# Side-chain substitutions in a minibinder against a phage head-tail adaptor

The site on this phage head-tail adaptor posed a mixed chemical problem. Its strands and loops placed positively charged arginines and lysines beside tyrosine, proline and leucine, so a binder had to cover nonpolar surface without leaving charged or polar groups buried and unpaired. All structures and changes in binding described here were computed from predicted interfaces, and none was measured.

Target sequence: MAKRANAGELRTKIMVFDLPRDEHGEVELGPDGYPASEPVNVFGEEKTRYCKWVNAWGSEVYTARQAGVTEPATLTLRYTPLITTTCIIYRGTDPKPYEVISVNDVENRHAWLEVKVQRKGAVR

Starting design, an 89-residue minibinder: SDALRAFMREGGLDLDENGDPPIELDDPEEAEEIRRRFREAASGSAEDQLAKSRELIAWLEASPNRFHEKVIELILVLDSFVDIAERQQ

Modelled complex:
Amino acid sequence: MAKRANAGELRTKIMVFDLPRDEHGEVELGPDGYPASEPVNVFGEEKTRYCKWVNAWGSEVYTARQAGVTEPATLTLRYTPLITTTCIIYRGTDPKPYEVISVNDVENRHAWLEVKVQRKGAVR
Amino acid sequence: SDALRAFMREGGLDLDENGDPPIELDDPEEAEEIRRRFREAASGSAEDQLAKSRELIAWLEASPNRFHEKVIELILVLDSFVDIAERQQ
């Protein structure tokens, strides 16, 4: 089994938010057709998870900027099915929101998750 | 079945010869308590294992040893186990 990160590399705390969804995966809607609630912490109120957070640099930044992606980063953490491409991620106490570009279950083994994120709402 | 131990081995967390987390602490009584709680979480029905895993996570997070590398590793794998089990409900 490939080990993706050591516990010592998992030093960045994140909180992950998304809109509540029903058993069919659809956003729970109120009577007006808008989401019934604000986004919630997917792990539970005020819960965090540790991850390895690596900001993109060098040629990776150059390529991302050509595709219109700002402040890209790659997160590595223990597998969870709760992080999806509709989630918003916050790093530590930094108020900057990151949106999820992709989620990869490494080797499809439910051991490690690689998540690619970018700054939400940044001016390009 | 022992779903928790199987899950931990798949996640690359080595268990010792007794099937317990190989955690050595300055406080041997706390290390033994971790093993005892883990054995409880690794036994019983799937429902029991989920409940005991949640209890173990909370207990570890309140522990003075919560920042020990091996304790952090255990918490993270238990979190993963719980997330998967809850999604399957």

Target residues are always marked as such; all others belong to the binder.

## Helices 1 and 4 along the target's arginines

The first candidate combined Glu10 to Ile, Glu61 to Trp and Leu76 to Trp, and it greatly underperformed the starting design in silico. Glu10 in helix 1 had formed a salt bridge with target Arg109, and Glu61 in helix 3 with target Lys47. Leu76 in helix 4 had grazed target Leu10, Tyr50 and Arg78. No reliable binding arrangement emerged, so lost charge pairing and tryptophan's bulk remained only possible causes.

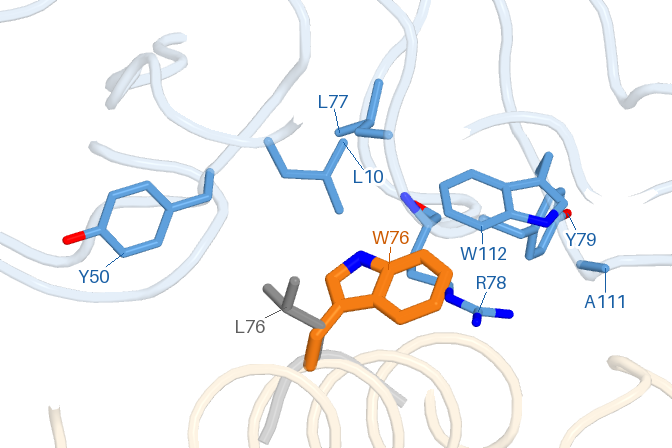
Leu76 to Trp, overlaid on the earlier pose, with the old side chain gray, the new one orange and target residues, including Leu10, Tyr50 and Arg78, blue. These views use one predicted model apiece and draw its polar contacts as dashes; the text counts only contacts that most of the models share.

Glu10 to Tyr with Asp79 to Gly also underperformed the start by a wide margin. Asp79 had rested against target Arg49 and paired with its charge. The candidate, which could not be placed with confidence, lacked the acids facing target Arg49 and Arg109, and glycine may also have loosened helix 4.

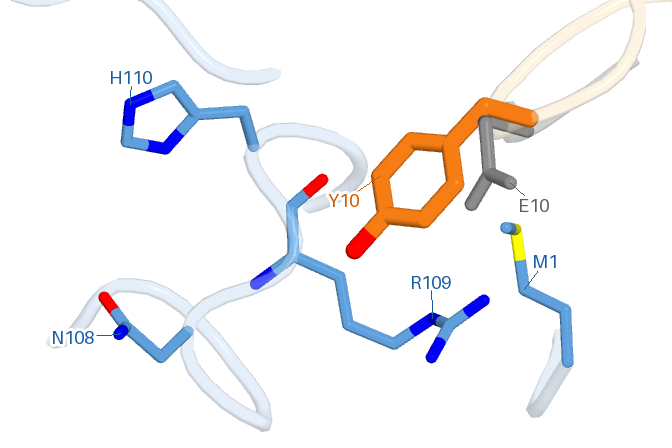
Glu10 to Tyr, overlaid on the earlier pose near target Arg109 and His110.

A candidate carrying Gly11 to Thr, Leu13 to Tyr and Asp79 to Glu outperformed the start in silico. Thr11 kept glycine's backbone hydrogen bond to target Arg78, gained further hydrogen bonding to that residue and packed against target Ala111, roles suited to its hydroxyl and methyl groups. In the adjoining loop, Tyr13 brushed target Arg78, whereas leucine had made no lasting contact. Glu79 preserved the packing and salt bridge with target Arg49. The gain could not be assigned to any one substitution, and all three were carried forward.

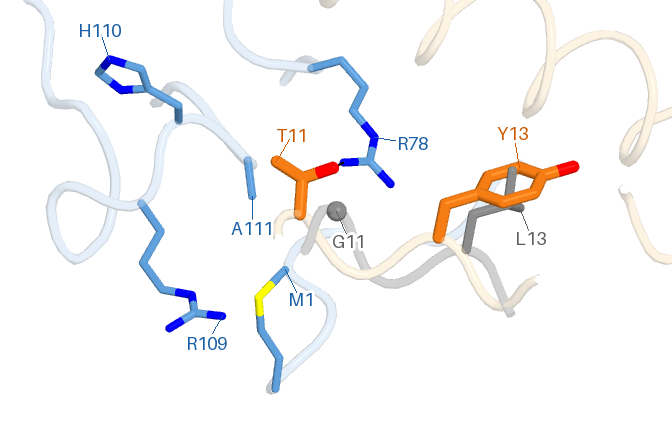
Gly11 to Thr and Leu13 to Tyr beside target Arg78, Arg109 and Ala111.

Changing Glu10 to Ala and Ser80 to Arg gave a candidate that heavily underperformed the best design so far. In that design, Glu10 met target Arg109 through a backbone hydrogen bond, and Ser80 hydrogen-bonded to the backbone of target Tyr79. The new contacts were uncertain, but arginine was plausibly too long for a position so near the target's main chain.

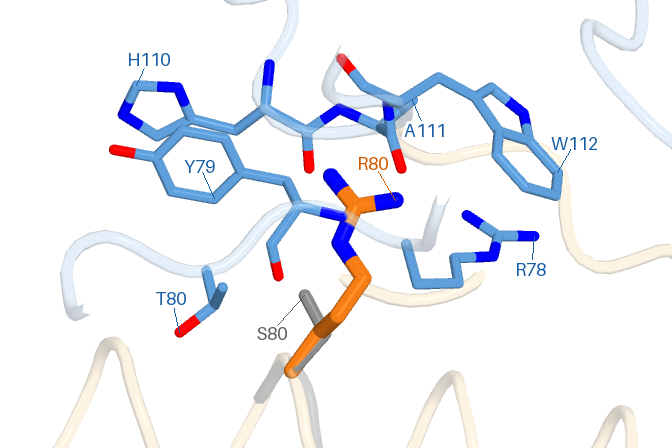
Ser80 to Arg, superimposed on the earlier pose near target Arg78, Tyr79 and His110.

Tyr13 to Met and Ile84 to Leu together underperformed by a large margin. Met13 lost the light contact with target Arg78, while Leu84 kept isoleucine's packing against target Tyr79 and His110 and also reached target Pro81. Elsewhere, Thr11 lost a hydrogen bond to target Arg78, and Leu76 no longer lay against target Tyr50. These losses suggested that a shift across the interface had outweighed the added contact.

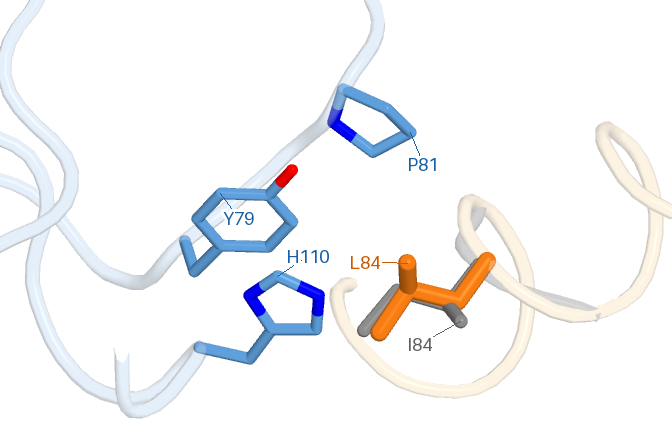
Ile84 to Leu among target Tyr79, Pro81 and His110.

With Thr11 to Val, Lys70 to Asp and Ile72 to Ala, the next candidate markedly underperformed in silico. Lys70 had made no persistent contact, and Ile72 had only skimmed target Tyr50. Valine resembles threonine in shape but lacks its hydroxyl, so weaker hydrogen bonding to target Arg78 was one possible cause, although no dependable complex was available to check it.

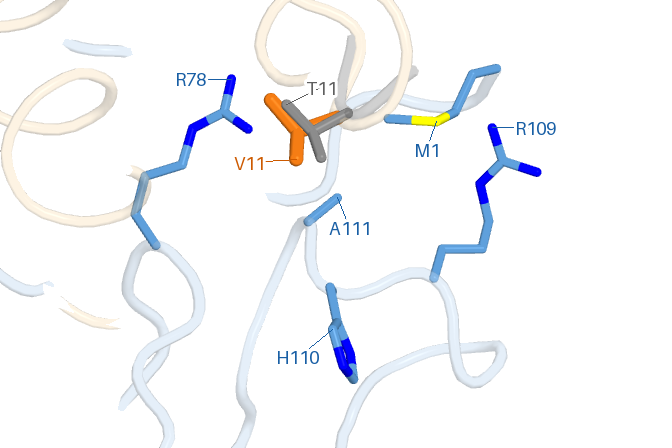
Thr11 to Val, overlaid on the earlier pose near target Arg78 and Ala111.

The combination of Phe7 to Trp, Leu76 to Val and Glu79 to Phe underperformed severely. Phe7 had lightly touched target His110, Leu76 had nestled against target Tyr50 and Arg78, and Glu79 had paired with target Arg49. The new placement was unresolved, but valine may have fallen short of leucine's partners, and phenylalanine could not supply a salt bridge.

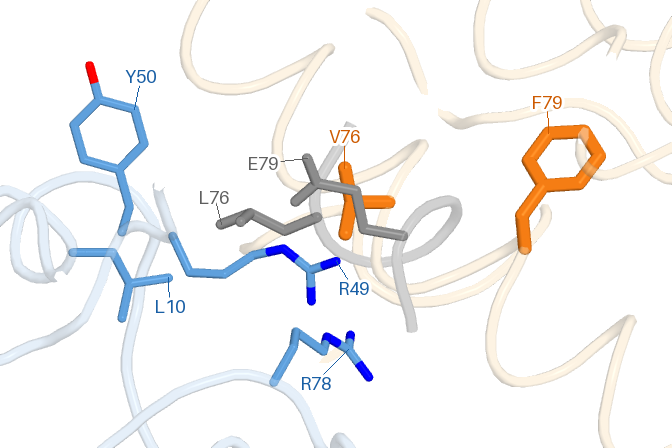
Leu76 to Val and Glu79 to Phe, laid over the earlier pose near target Arg49, Tyr50 and Arg78.

## Helix 3 and the length of helix 4

Arg54 to Lys with Arg87 to Ala outperformed the best design so far in silico. Neither residue at position 54 made steady contact with the target. Arg87 had packed against target Pro81 and hydrogen-bonded to its backbone, whereas Ala87 merely grazed it. The contacts therefore did not explain the gain. Both substitutions were carried forward, joining Thr11, Tyr13 and Glu79.

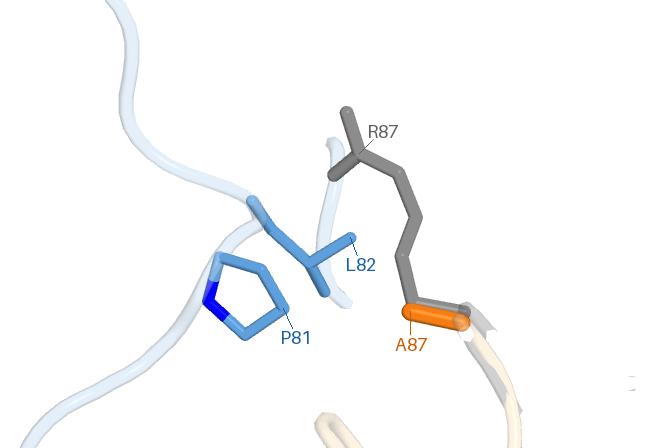
Arg87 to Ala beside target Pro81 and Leu82.

Glu61 to Lys, Glu69 to Phe and Leu76 to Arg jointly underperformed this updated design by a wide margin. Glu61 had paired with target Lys47, Glu69 had leaned on target Ala7, and Leu76 had sat against target Leu10, Tyr50 and Arg78. No trustworthy pose resulted, perhaps because the new positive charges faced an already basic surface and a nonpolar contact had been removed.

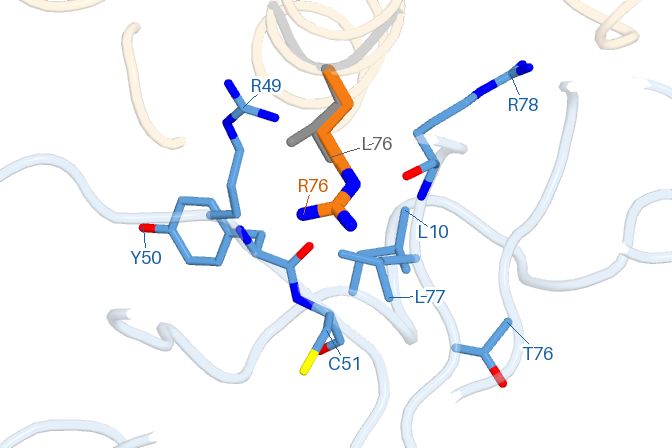
Leu76 to Arg, superimposed on the earlier pose near target Leu10, Tyr50 and Arg78.

## The target's Tyr79 to Leu82 loop and its surroundings

The candidate with Gly12 to Ser and Asp83 to Met greatly underperformed in silico. Gly12 had made only glancing contact with target Lys3 and Arg78. Asp83 had formed a salt bridge with target Arg49, hydrogen-bonded to target Thr80 and fitted against target Thr80, Pro81 and Leu82. Methionine could offer packing but little of that polar chemistry, which may explain why no convincing complex was predicted.

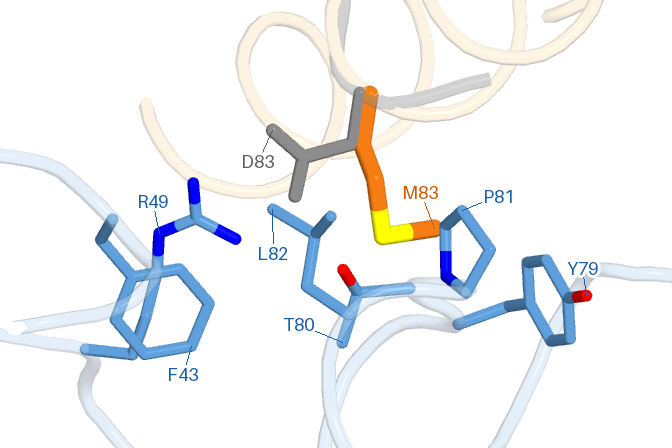
Asp83 to Met, overlaid on the earlier pose near target Arg49, Thr80 and Leu82.

Pairing Leu76 to Phe with Asp83 to Asn likewise produced a large underperformance. Asparagine retained aspartate's size but not the charge that complemented target Arg49, and a rigid ring may have fitted poorly where leucine had met target Leu10 and Tyr50. The pose was uncertain, and the effects could not be separated.

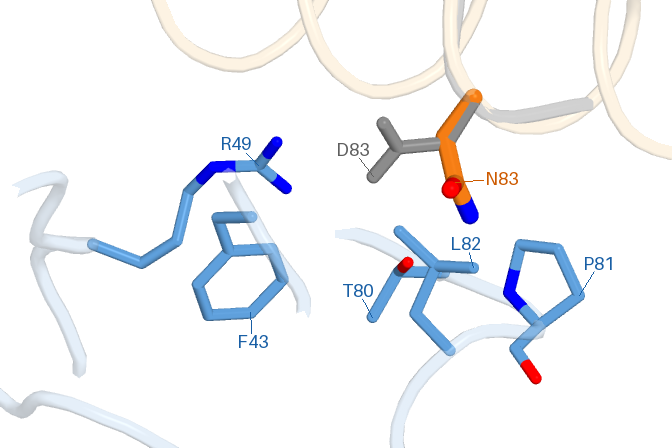
Asp83 to Asn, laid over the earlier pose near target Arg49 and Thr80.

Glu73 to Ile with Ser80 to Thr heavily underperformed the best design so far. Glu73 had formed a salt bridge with target Lys3 and rested on target Ala7. Isoleucine removed the charge, while threonine kept a hydroxyl but added a methyl group that may have crowded the backbone of target Tyr79. The new contacts could not be established.

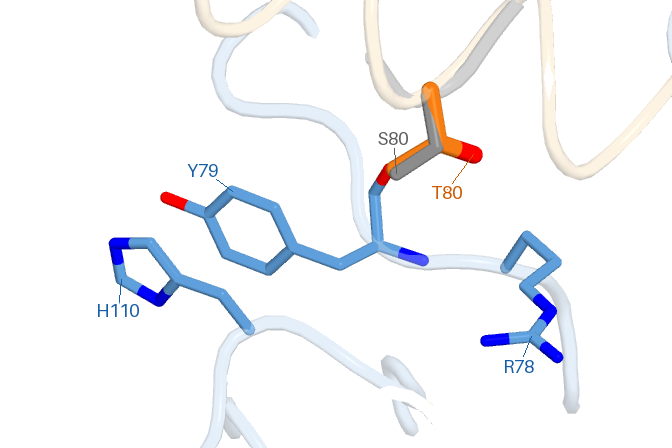
Ser80 to Thr, overlaid on the earlier pose near target Arg78, Tyr79 and His110.

Substituting Glu73 to Met, Ser80 to Leu and Asp83 to Tyr led to severe underperformance in silico. The groups that had bonded to target Lys3, Tyr79, Arg49 and Thr80 gave way to uncharged, more hydrophobic side chains. Lost polar pairing and crowding were both plausible reasons why the binder found no well-defined position.

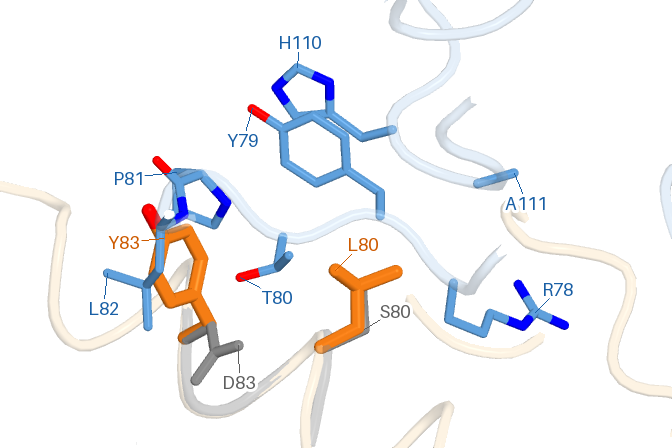
Asp83 to Tyr and Ser80 to Leu, superimposed on the earlier pose near target Tyr79, Thr80 and Pro81.

A candidate bearing Glu10 to Tyr, Thr11 to Gln and Ser80 to Ile underperformed by a large margin. Glu10 and Thr11 had linked helix 1 to target Arg109, Arg78 and Ala111. The predicted arrangement was unreliable, but glutamine may have been too long to mimic threonine, and isoleucine had no hydroxyl for the backbone of target Tyr79.

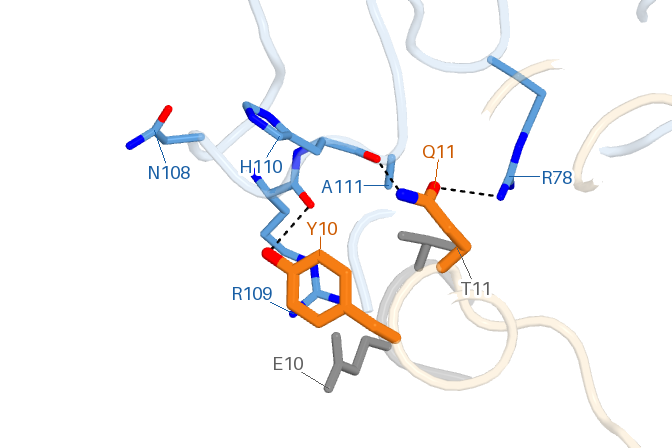
Thr11 to Gln and Glu10 to Tyr near target Arg78, Arg109 and Ala111.

Phe7 to Tyr with Asp83 to Asn greatly underperformed as well. Phe7 had only brushed target His110, whereas Asp83 had been closely engaged with target Arg49 and the loop. As with the earlier asparagine candidate, no clear pose emerged. This pointed to a need for charge at position 83, although the substitution was not tested alone.

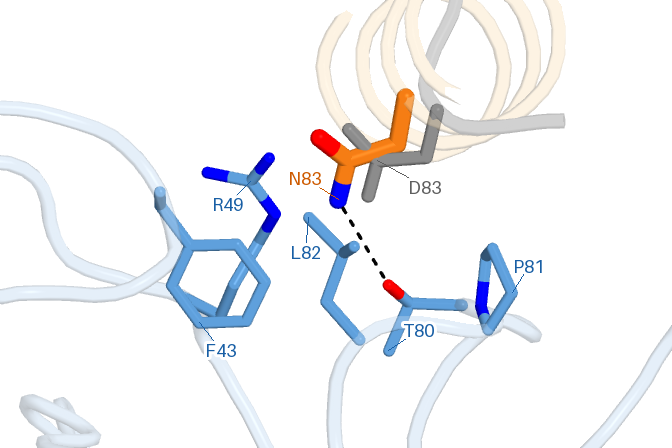
Asp83 to Asn beside target Phe43, Arg49 and Thr80.

Taken together, Glu73 to Arg, Val77 to Met and Asp83 to Pro sharply underperformed in silico. Val77 had scarcely touched target Arg78, but the acids had paired with target Lys3 and Arg49. The binder could not be placed reliably; arginine may have repelled target Lys3, and proline, which lacks a backbone amide hydrogen, may have distorted helix 4.

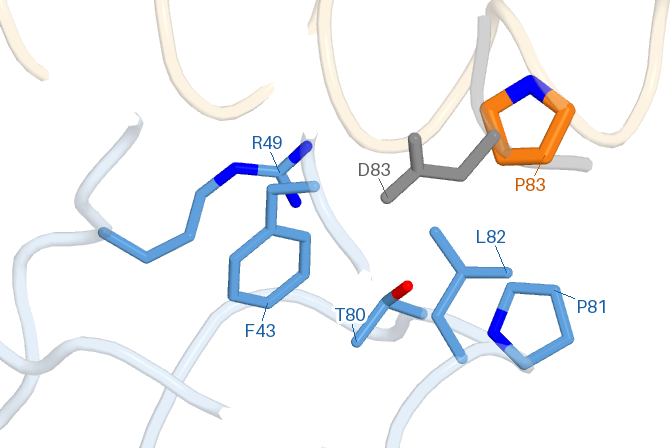
Asp83 to Pro, overlaid on the earlier pose near target Arg49, Thr80 and Pro81.

Ser80 to Ala with Asp83 to Glu underperformed the best design so far by a wide margin. Alanine removed the hydroxyl that had bonded to target Tyr79, while glutamate kept the charge facing target Arg49 but extended it by a methylene group. Although the new contacts were unresolved, the outcome suggested that this loop required precisely positioned polar groups.

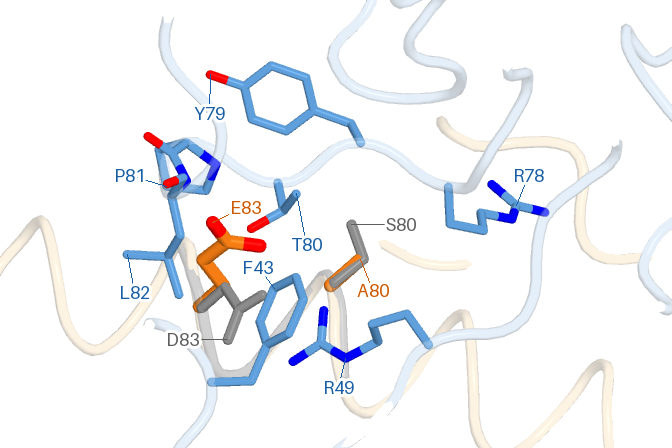
Asp83 to Glu and Ser80 to Ala, laid over the earlier pose near target Arg49, Tyr79 and Thr80.

The candidate with Thr11 to His, Ile72 to Met and Asp83 to Gln heavily underperformed in silico. Thr11 had engaged target Arg78 and Ala111, Ile72 had packed against target Tyr50, and Asp83 had bridged to target Arg49. No credible complex was predicted, possibly because longer side chains disturbed these fits and glutamine carried no charge.

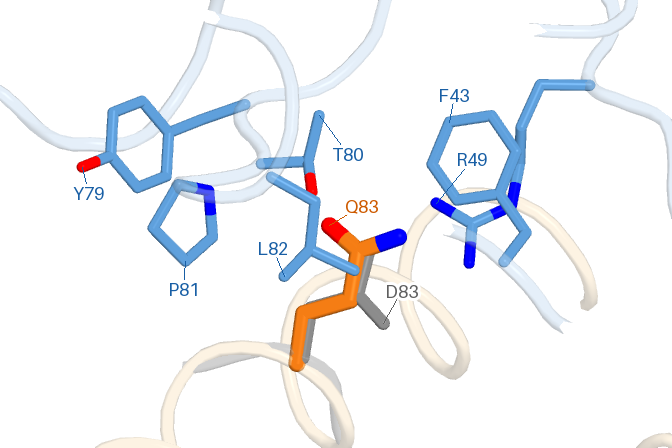
Asp83 to Gln, superimposed on the earlier pose near target Arg49, Thr80 and Leu82.

## The whole interface

The best design overall carried Gly11 to Thr, Leu13 to Tyr, Arg54 to Lys, Asp79 to Glu and Arg87 to Ala. It far outperformed the start in silico, and its interface was predicted with confidence.

Final sequence: SDALRAFMRETGYDLDENGDPPIELDDPEEAEEIRRRFREAASGSAEDQLAKSKELIAWLEASPNRFHEKVIELILVLESFVDIAEAQQ

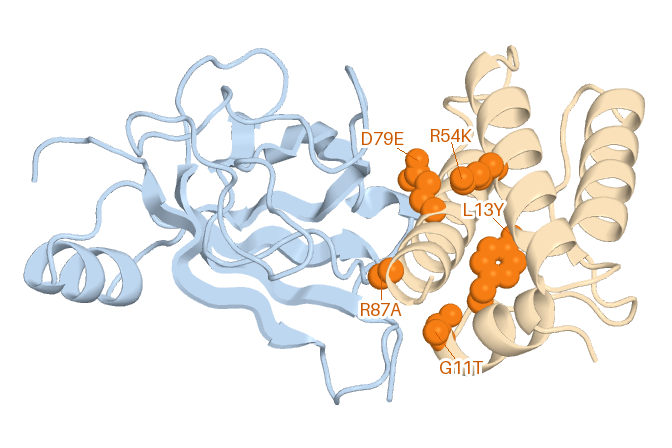
The final complex, with the target pale blue, the binder pale orange and the side chains that differ from the start as orange spheres.

Because substitutions always came in groups, preferences at single positions remained inferences. The predictions favored acids facing the target's basic residues: Glu61 for target Lys47, Glu73 for target Lys3, and Glu79 and Asp83 for target Arg49. They also favored small hydroxyl-bearing side chains, with Ser80 at the backbone of target Tyr79 and Thr11 at target Arg78, next to the backbone hydrogen bond between Glu10 and target Arg109. Medium-sized aliphatic residues supplied packing, with Ile72 and Leu76 around target Tyr50 and Ile84 against target Tyr79 and His110. A long side chain at position 87 was dispensable.

The predictions disfavored candidates that removed or reversed those acidic charges, resized Leu76 or replaced Thr11. Above all, they favored retaining Ser80 and Asp83, since every candidate that altered either, even conservatively, greatly underperformed.